The target is the DNA-binding domain protein of a 6-O-methylguanine DNA methyltransferase from Neisseriaceae. The site is a helical surface carrying exposed arginines, together with a neighbouring loop rich in nonpolar residues.

Target sequence: MHPKNHHLAYEILSAVSEIPFGKVATYGQIARLIGRDKNARLVGSVLRHAADYGNYPCHRVVNAAGRLVPGWAAQADLLRDEGVELKDETHICLKRYQWDC

The starting design is a helical minibinder of 92 residues: SILARVERVSERMEKLVEKVPAALKKELREILEDHQSLLERFKAALAKGGREGKAEAAQLEQQLAFATFDLAGSVEEAVPGEYEEEIKALLQ

Nothing here is measured in a lab; structures and outcomes alike are computed predictions.

In the starting model, the binder's third helix lies across the site. Its Phe66 sits among target Tyr27, Leu47, Arg48, Cys58, Val69 and Trp72, while its Gln62 and Ala65 lean on the loop around that tryptophan. Acidic side chains on the binder's second and third helices pair with target Arg41 and Arg48. This design is the current lead to begin with, and a substitution is carried forward only if it improves on the current lead.

The first candidate, Ile31→Leu in the binder's second helix, is predicted to impair binding. Isoleucine rests against target Arg48, whereas with leucine the binder cannot be placed reliably. The two side chains differ only in branching, so shape may matter here, but there are no dependable new contacts to show how.

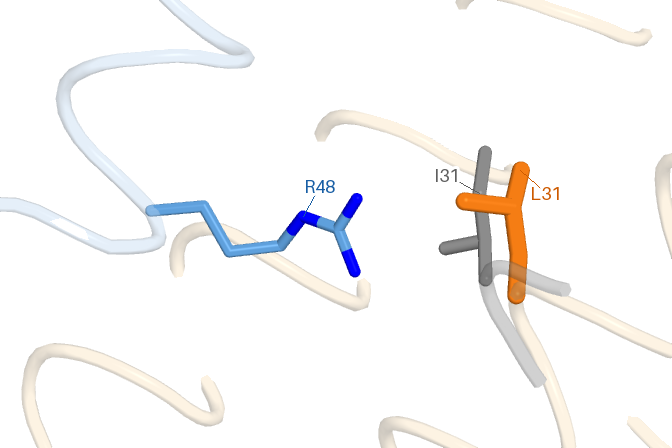
Ile31→Leu beside target Arg48, with the old side chain in gray, the new one in orange and the target in blue. Throughout, dashed lines are the polar contacts of just the one model drawn; some don't hold up in repeat predictions, and the text doesn't count them.

Ala67→Ser, in the third helix, is expected to reduce affinity. Serine still touches target Arg48 as alanine does, but binder Ile31 loses its contact with that arginine. A hydroxyl may be a poorer neighbour than a plain methyl for the arginine's aliphatic stem.

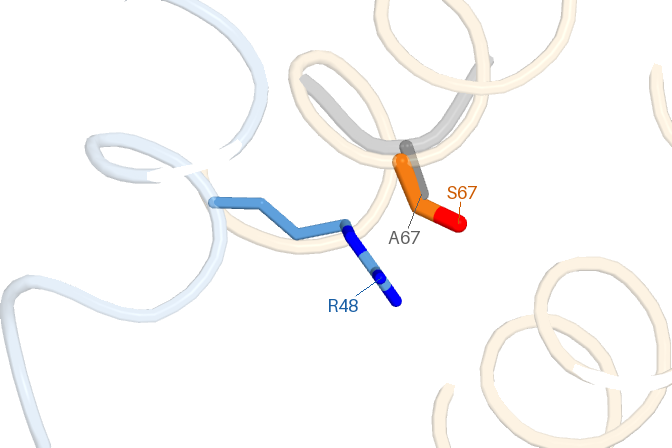
Ala67→Ser next to target Arg48.

Farther along that helix, Ser74→Asp is predicted to be deleterious. The serine touches and hydrogen-bonds to target Arg41; the aspartate pairs with target Arg48 instead. The binder shifts, bringing its Ile2 and Arg5 onto the target loop while its Ile31 and Asp34 leave target Arg48 and its Gln59 leaves target Ala51. The added charge seems to draw it into a less favorable position.

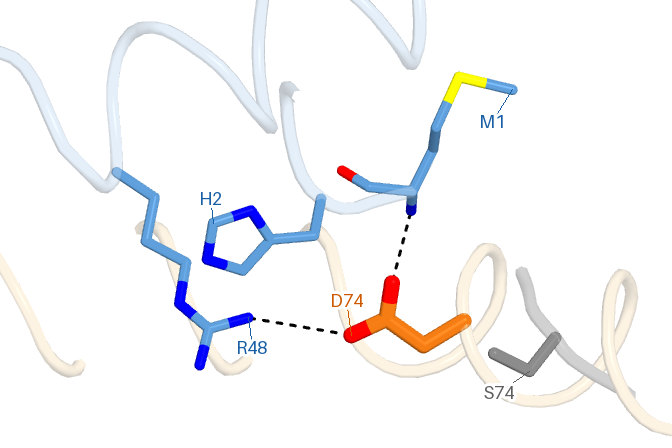
Ser74→Asp with target Met1, His2 and Arg48, the old binder superimposed on the new pose.

Gln62→Trp is predicted to impair binding severely. The glutamine, on the third helix, lies against target Trp72, and the variant yields no trustworthy arrangement of the complex. Pairing two tryptophans can look attractive, but a large, rigid indole probably cannot fit this space.

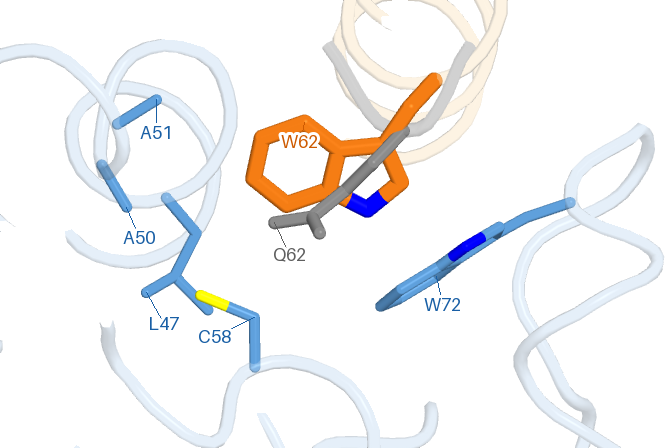
Gln62→Trp among target Leu47, Ala50, Ala51, Cys58 and Trp72.

At the same position, Gln62→Met is predicted to improve binding. Methionine keeps the contact with target Trp72 and also reaches target Cys58, although binder Ile31 slips off target Arg48. It is unbranched and flexible like glutamine but lacks the polar amide, which plausibly suits these nonpolar neighbours. This candidate becomes the current lead.

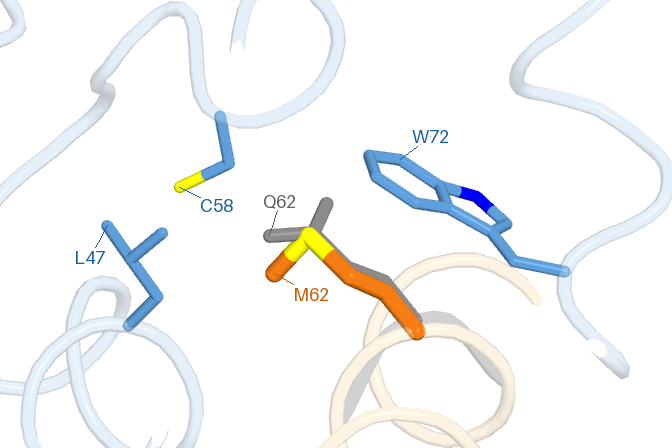
Gln62→Met with target Leu47, Cys58 and Trp72.

On that background, Ala65→Val is expected to reduce affinity sharply. The alanine methyl sits against target Gly71 and Trp72, and with valine the binding mode becomes uncertain. Packing against a glycine brings a helix very close to the other chain's backbone, likely leaving no room for branching.

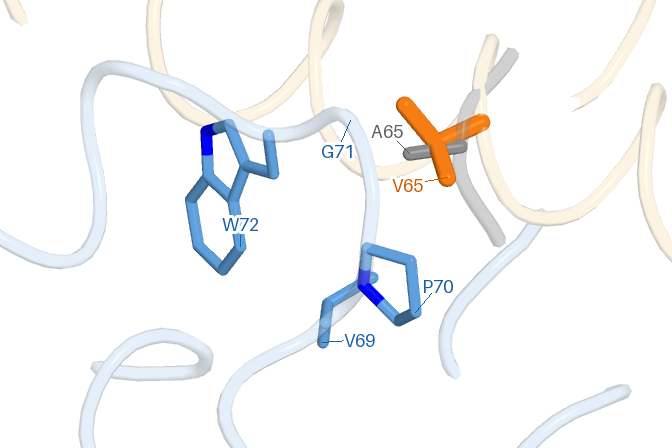
Ala65→Val facing target Val69, Pro70, Gly71 and Trp72.

The candidate carrying Gln63→Lys is predicted to be deleterious. In the current lead, this third-helix glutamine hydrogen-bonds to the backbone of target Arg48. Lysine only grazes target Arg48, Ala51 and Asp52, so it appears to give up a well-aimed bond without gaining a salt bridge to the aspartate.

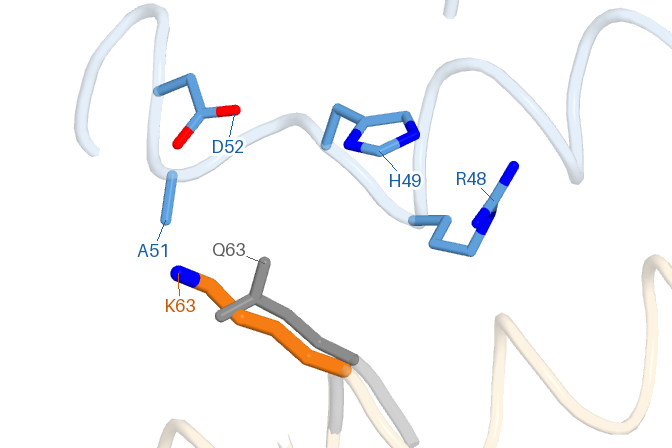
Gln63→Lys near target Arg48, His49, Ala51 and Asp52.

Glu61→Tyr, also on the third helix, is predicted to be strongly deleterious. The glutamate hydrogen-bonds to the backbone of target Ala73, and the tyrosine variant has no well-defined placement. The carboxylate may help secure this edge of the interface in a way that an aromatic ring cannot.

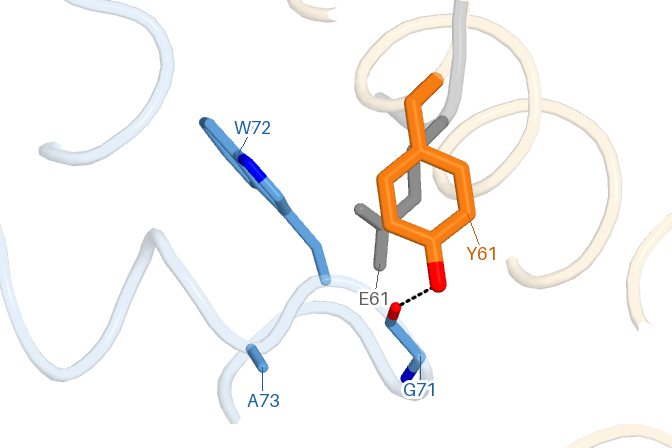
Glu61→Tyr alongside target Gly71, Trp72 and Ala73.

Gln63→Ile is expected to reduce affinity. The isoleucine side chain cannot hydrogen-bond to the backbone of target Arg48 and scarcely reaches that residue. Binder Glu61 gains contact with target Trp72, but binder Arg5 loses its bond to the backbone of target Gly71, and binder Gln59 leaves target Ala51. The missing amide is again a likely cause.

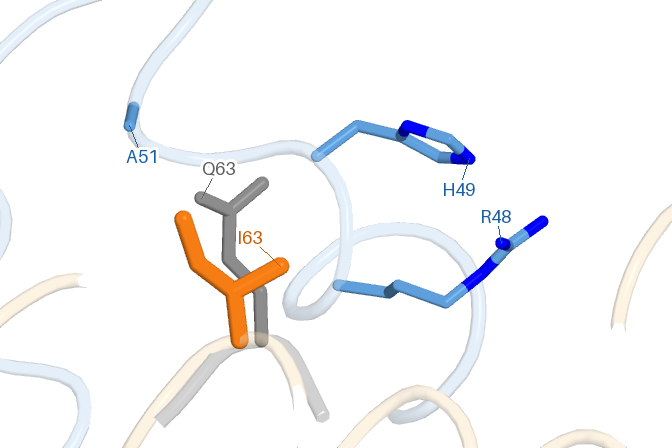
Gln63→Ile near target Arg48, His49 and Ala51.

The substitution Glu61→Trp is predicted to impair binding. Tryptophan trades the backbone hydrogen bond at target Ala73 for one at Gly71 and spreads over target Trp72, Ala73 and Ala74. Binder Gln63 settles against target Arg48, but binder Ala65 loses target Gly71. The added surface apparently does not make up for disturbing the original fit against the loop.

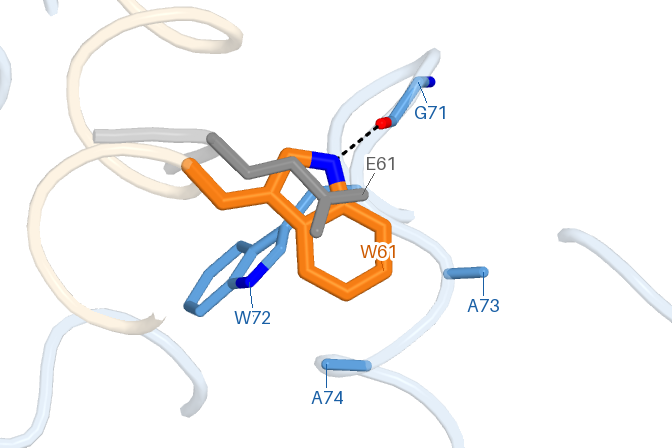
Glu61→Trp with target Gly71, Trp72, Ala73 and Ala74.

Gln63→Tyr is expected to reduce affinity greatly. The glutamine's bond to the backbone of target Arg48 gives way to a complex too uncertain to interpret. Tyrosine can donate a hydrogen bond, but its hydroxyl sits at the end of a rigid ring, presumably out of position for this one.

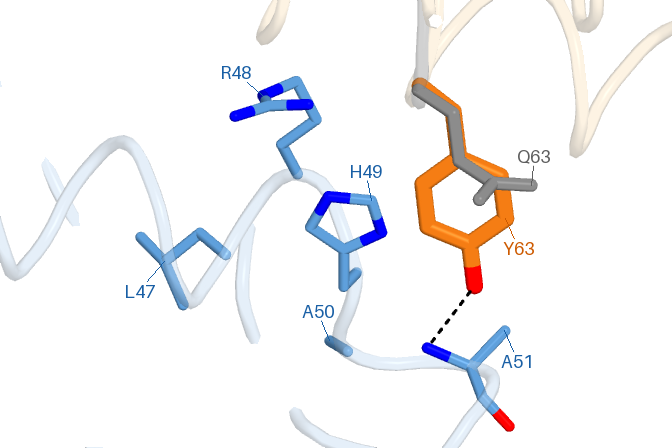
Gln63→Tyr beside the target stretch from Leu47 to Ala51.

At the centre of the interface, Phe66→Trp is predicted to be highly deleterious. Tryptophan keeps the phenylalanine's contacts with target Tyr27, Leu47, Arg48, Val69 and Trp72 and adds Gly44, while binder Arg5 loses its bond to the backbone of target Gly71. These contacts hardly explain so large an effect, though the bigger ring may crowd the pocket.

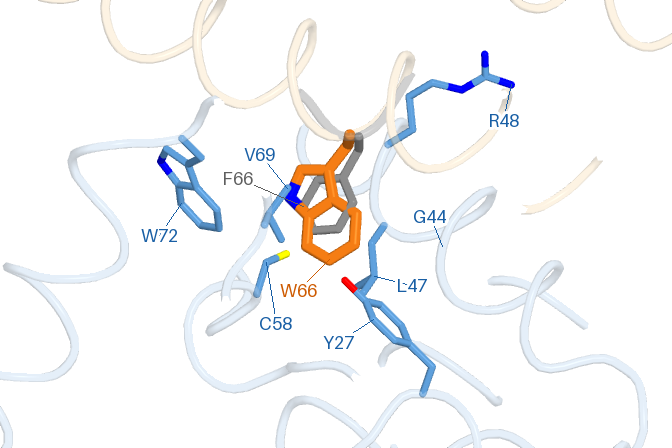
Phe66→Trp amid target Tyr27, Gly44, Leu47, Arg48, Cys58, Val69 and Trp72.

Phe66→Gly is predicted to impair binding drastically. With no side chain to occupy the pocket around target Leu47 and Val69, the binder finds no convincing position. The likely costs are an empty hydrophobic cavity and a less stable helix, since glycine makes the backbone more flexible.

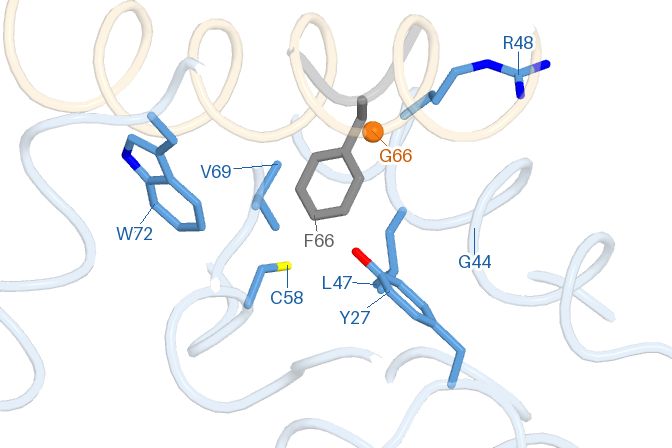
Phe66→Gly with target Tyr27, Gly44, Leu47, Arg48, Cys58, Val69 and Trp72.

Gln63→Asp is predicted to be strongly deleterious. Aspartate touches target Arg48 but makes no bond to its backbone. Binder Ile31 regains that arginine and binder Arg41 pairs with target Asp52, yet the backbone of binder Leu91 loses a hydrogen bond to target Arg67. All four replacements of Gln63 fall short, suggesting that both the reach and the hydrogen-bond donor of its amide matter.

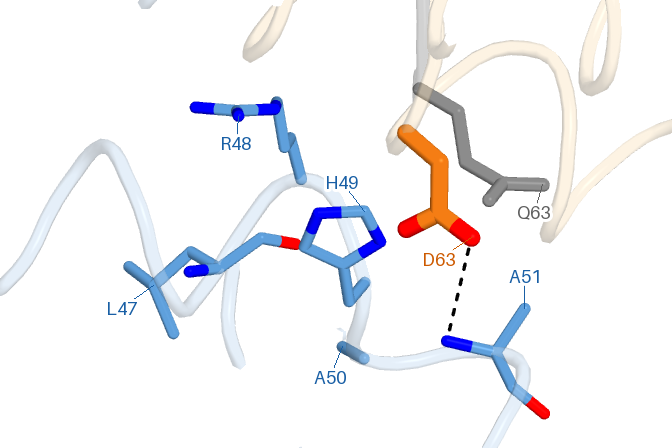
Gln63→Asp beside target Leu47, Arg48, His49, Ala50 and Ala51.

Ala65→Phe is expected to reduce affinity steeply. A phenyl ring now extends from the position that meets target Gly71 and Trp72, and no reliable complex emerges. Taken with the valine result, this points to a tight limit on size.

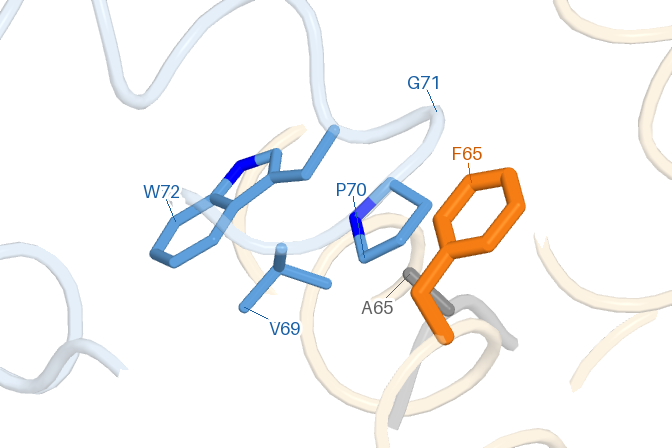
Ala65→Phe opposite the target loop from Val69 to Trp72.

Phe66→Ile is expected to enhance affinity. Isoleucine holds on to target Leu47, Arg48 and Val69 while giving up Tyr27 and Trp72. Around it, binder Ile31 and Gln63 settle against target Arg48, and binder Arg41 forms a salt bridge with target Asp52. In exchange, binder Phe69 leaves target Tyr27, and binder Asp70 loses its links to target Arg41 and Ser45. A compact hydrophobic side chain may fill the pocket adequately while letting the helices seat better. This candidate, which retains Met62, becomes the current lead.

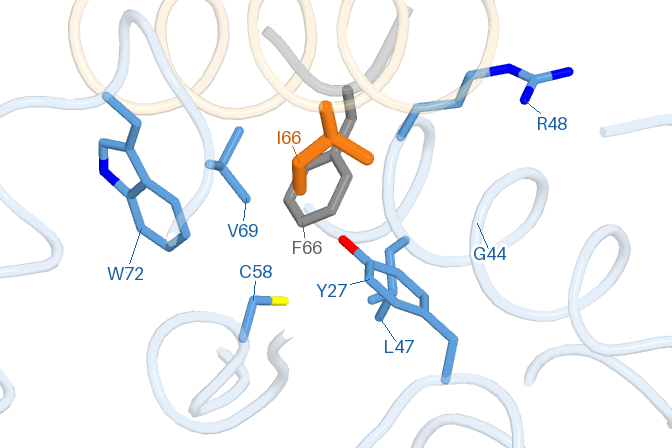
Phe66→Ile among target Tyr27, Gly44, Leu47, Arg48, Cys58, Val69 and Trp72.

In the fourth helix, Leu91→Phe is predicted to impair binding severely. Either side chain touches target Pro70, but in the variant binder Phe69 loses its contacts with target Asn63, Arg67 and Val69. The harm therefore looks indirect, with the bulkier ring perhaps dislodging a neighbour from the loop.

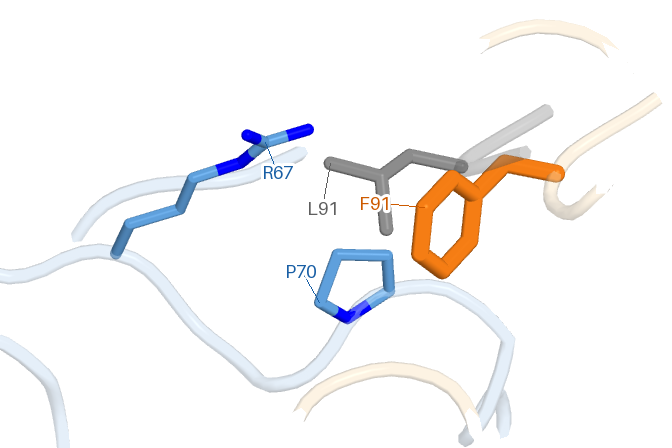
Leu91→Phe next to target Arg67 and Pro70.

Gly73→Glu, in the third helix, is predicted to be beneficial. Glycine has no persistent contact with the target, whereas glutamate reaches out to hydrogen-bond with target Asn63, and no other contact is lost. Replacing a glycine may also steady the helix, though the two effects cannot be separated here. Glu73 joins Met62 and Ile66 in the current lead.

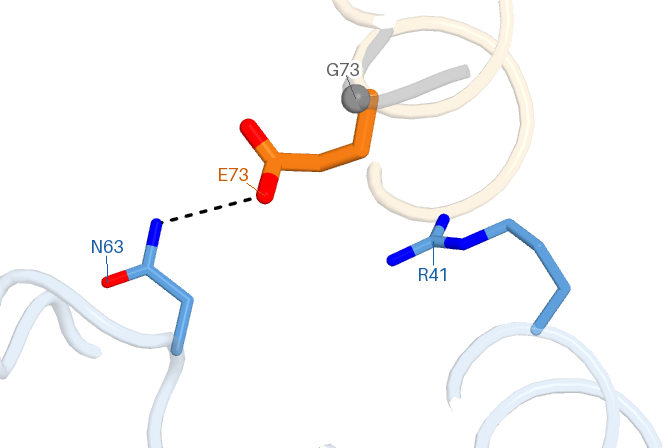
Gly73→Glu with target Arg41 and Asn63.

One turn away, Asp70→Tyr is expected to reduce affinity greatly. Aspartate touches target Gly44 and forms a salt bridge with target Arg48; tyrosine covers target Arg41, Gly44, Ser45 and Arg48 but carries no charge. Binder Arg5 and Glu77 gain contacts with target Gly71 and Arg41 respectively, yet binder Ile31 and Asp34 no longer nestle against target Arg48, and binder Phe69 leaves target Arg67. Broader coverage seems a poor exchange for the charge pair.

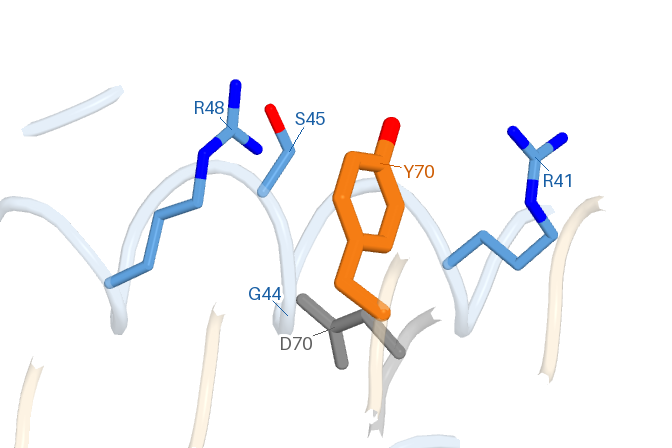
Asp70→Tyr facing target Arg41, Gly44, Ser45 and Arg48.

The best design overall is Gln62→Met + Phe66→Ile + Gly73→Glu. This combination is predicted to improve binding greatly over the start, and its interface is modelled with confidence.

Final sequence: SILARVERVSERMEKLVEKVPAALKKELREILEDHQSLLERFKAALAKGGREGKAEAAQLEMQLAIATFDLAESVEEAVPGEYEEEIKALLQ

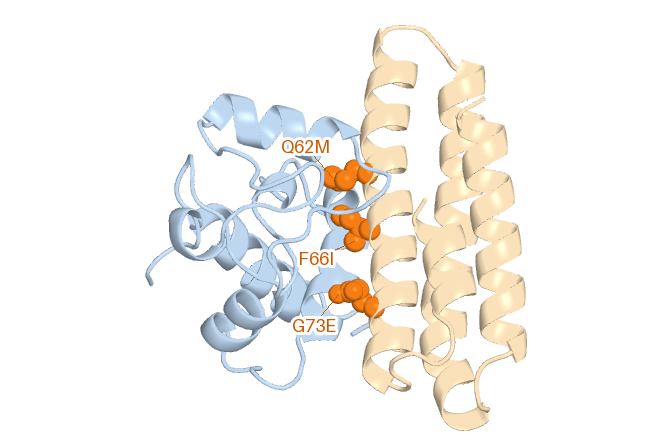
The whole final complex, with the target in pale blue, the binder in pale orange and the side chains from Gln62→Met + Phe66→Ile + Gly73→Glu as orange spheres.

For this target, the predictions favor a helix presenting modestly sized hydrophobic side chains: a flexible methionine at binder position 62 against target Trp72, a small alanine at 65 against target Gly71 and Trp72, and a compact isoleucine at 66 among target Leu47, Arg48 and Val69. Beside them, binder Phe69 covers the target loop, and leucine is preferred to phenylalanine at binder position 91, next to target Pro70.

They also favor precise polar partners around this core, above all for target Arg48. Binder Asp34 and Asp70 pair with its charge, Ile31 and Ala67 flank it, and Gln63 bonds to its backbone. Toward the rim, the preferred binder residues are glutamate at 73, reaching target Asn63, glutamate at 61 and serine at 74. Salt bridges from binder Arg41 to target Asp52 and from binder Glu77 to target Arg41 round out the modelled interface, though no substitution tests them directly.

The predictions argue against aromatic replacements at binder positions 61, 62, 63, 70 and 91, extra bulk at 65, either tryptophan or glycine at 66, and an aspartate at 74. They favor side chains that fit the available space and preserve the bonds around target Arg48 over those that simply touch more of the target.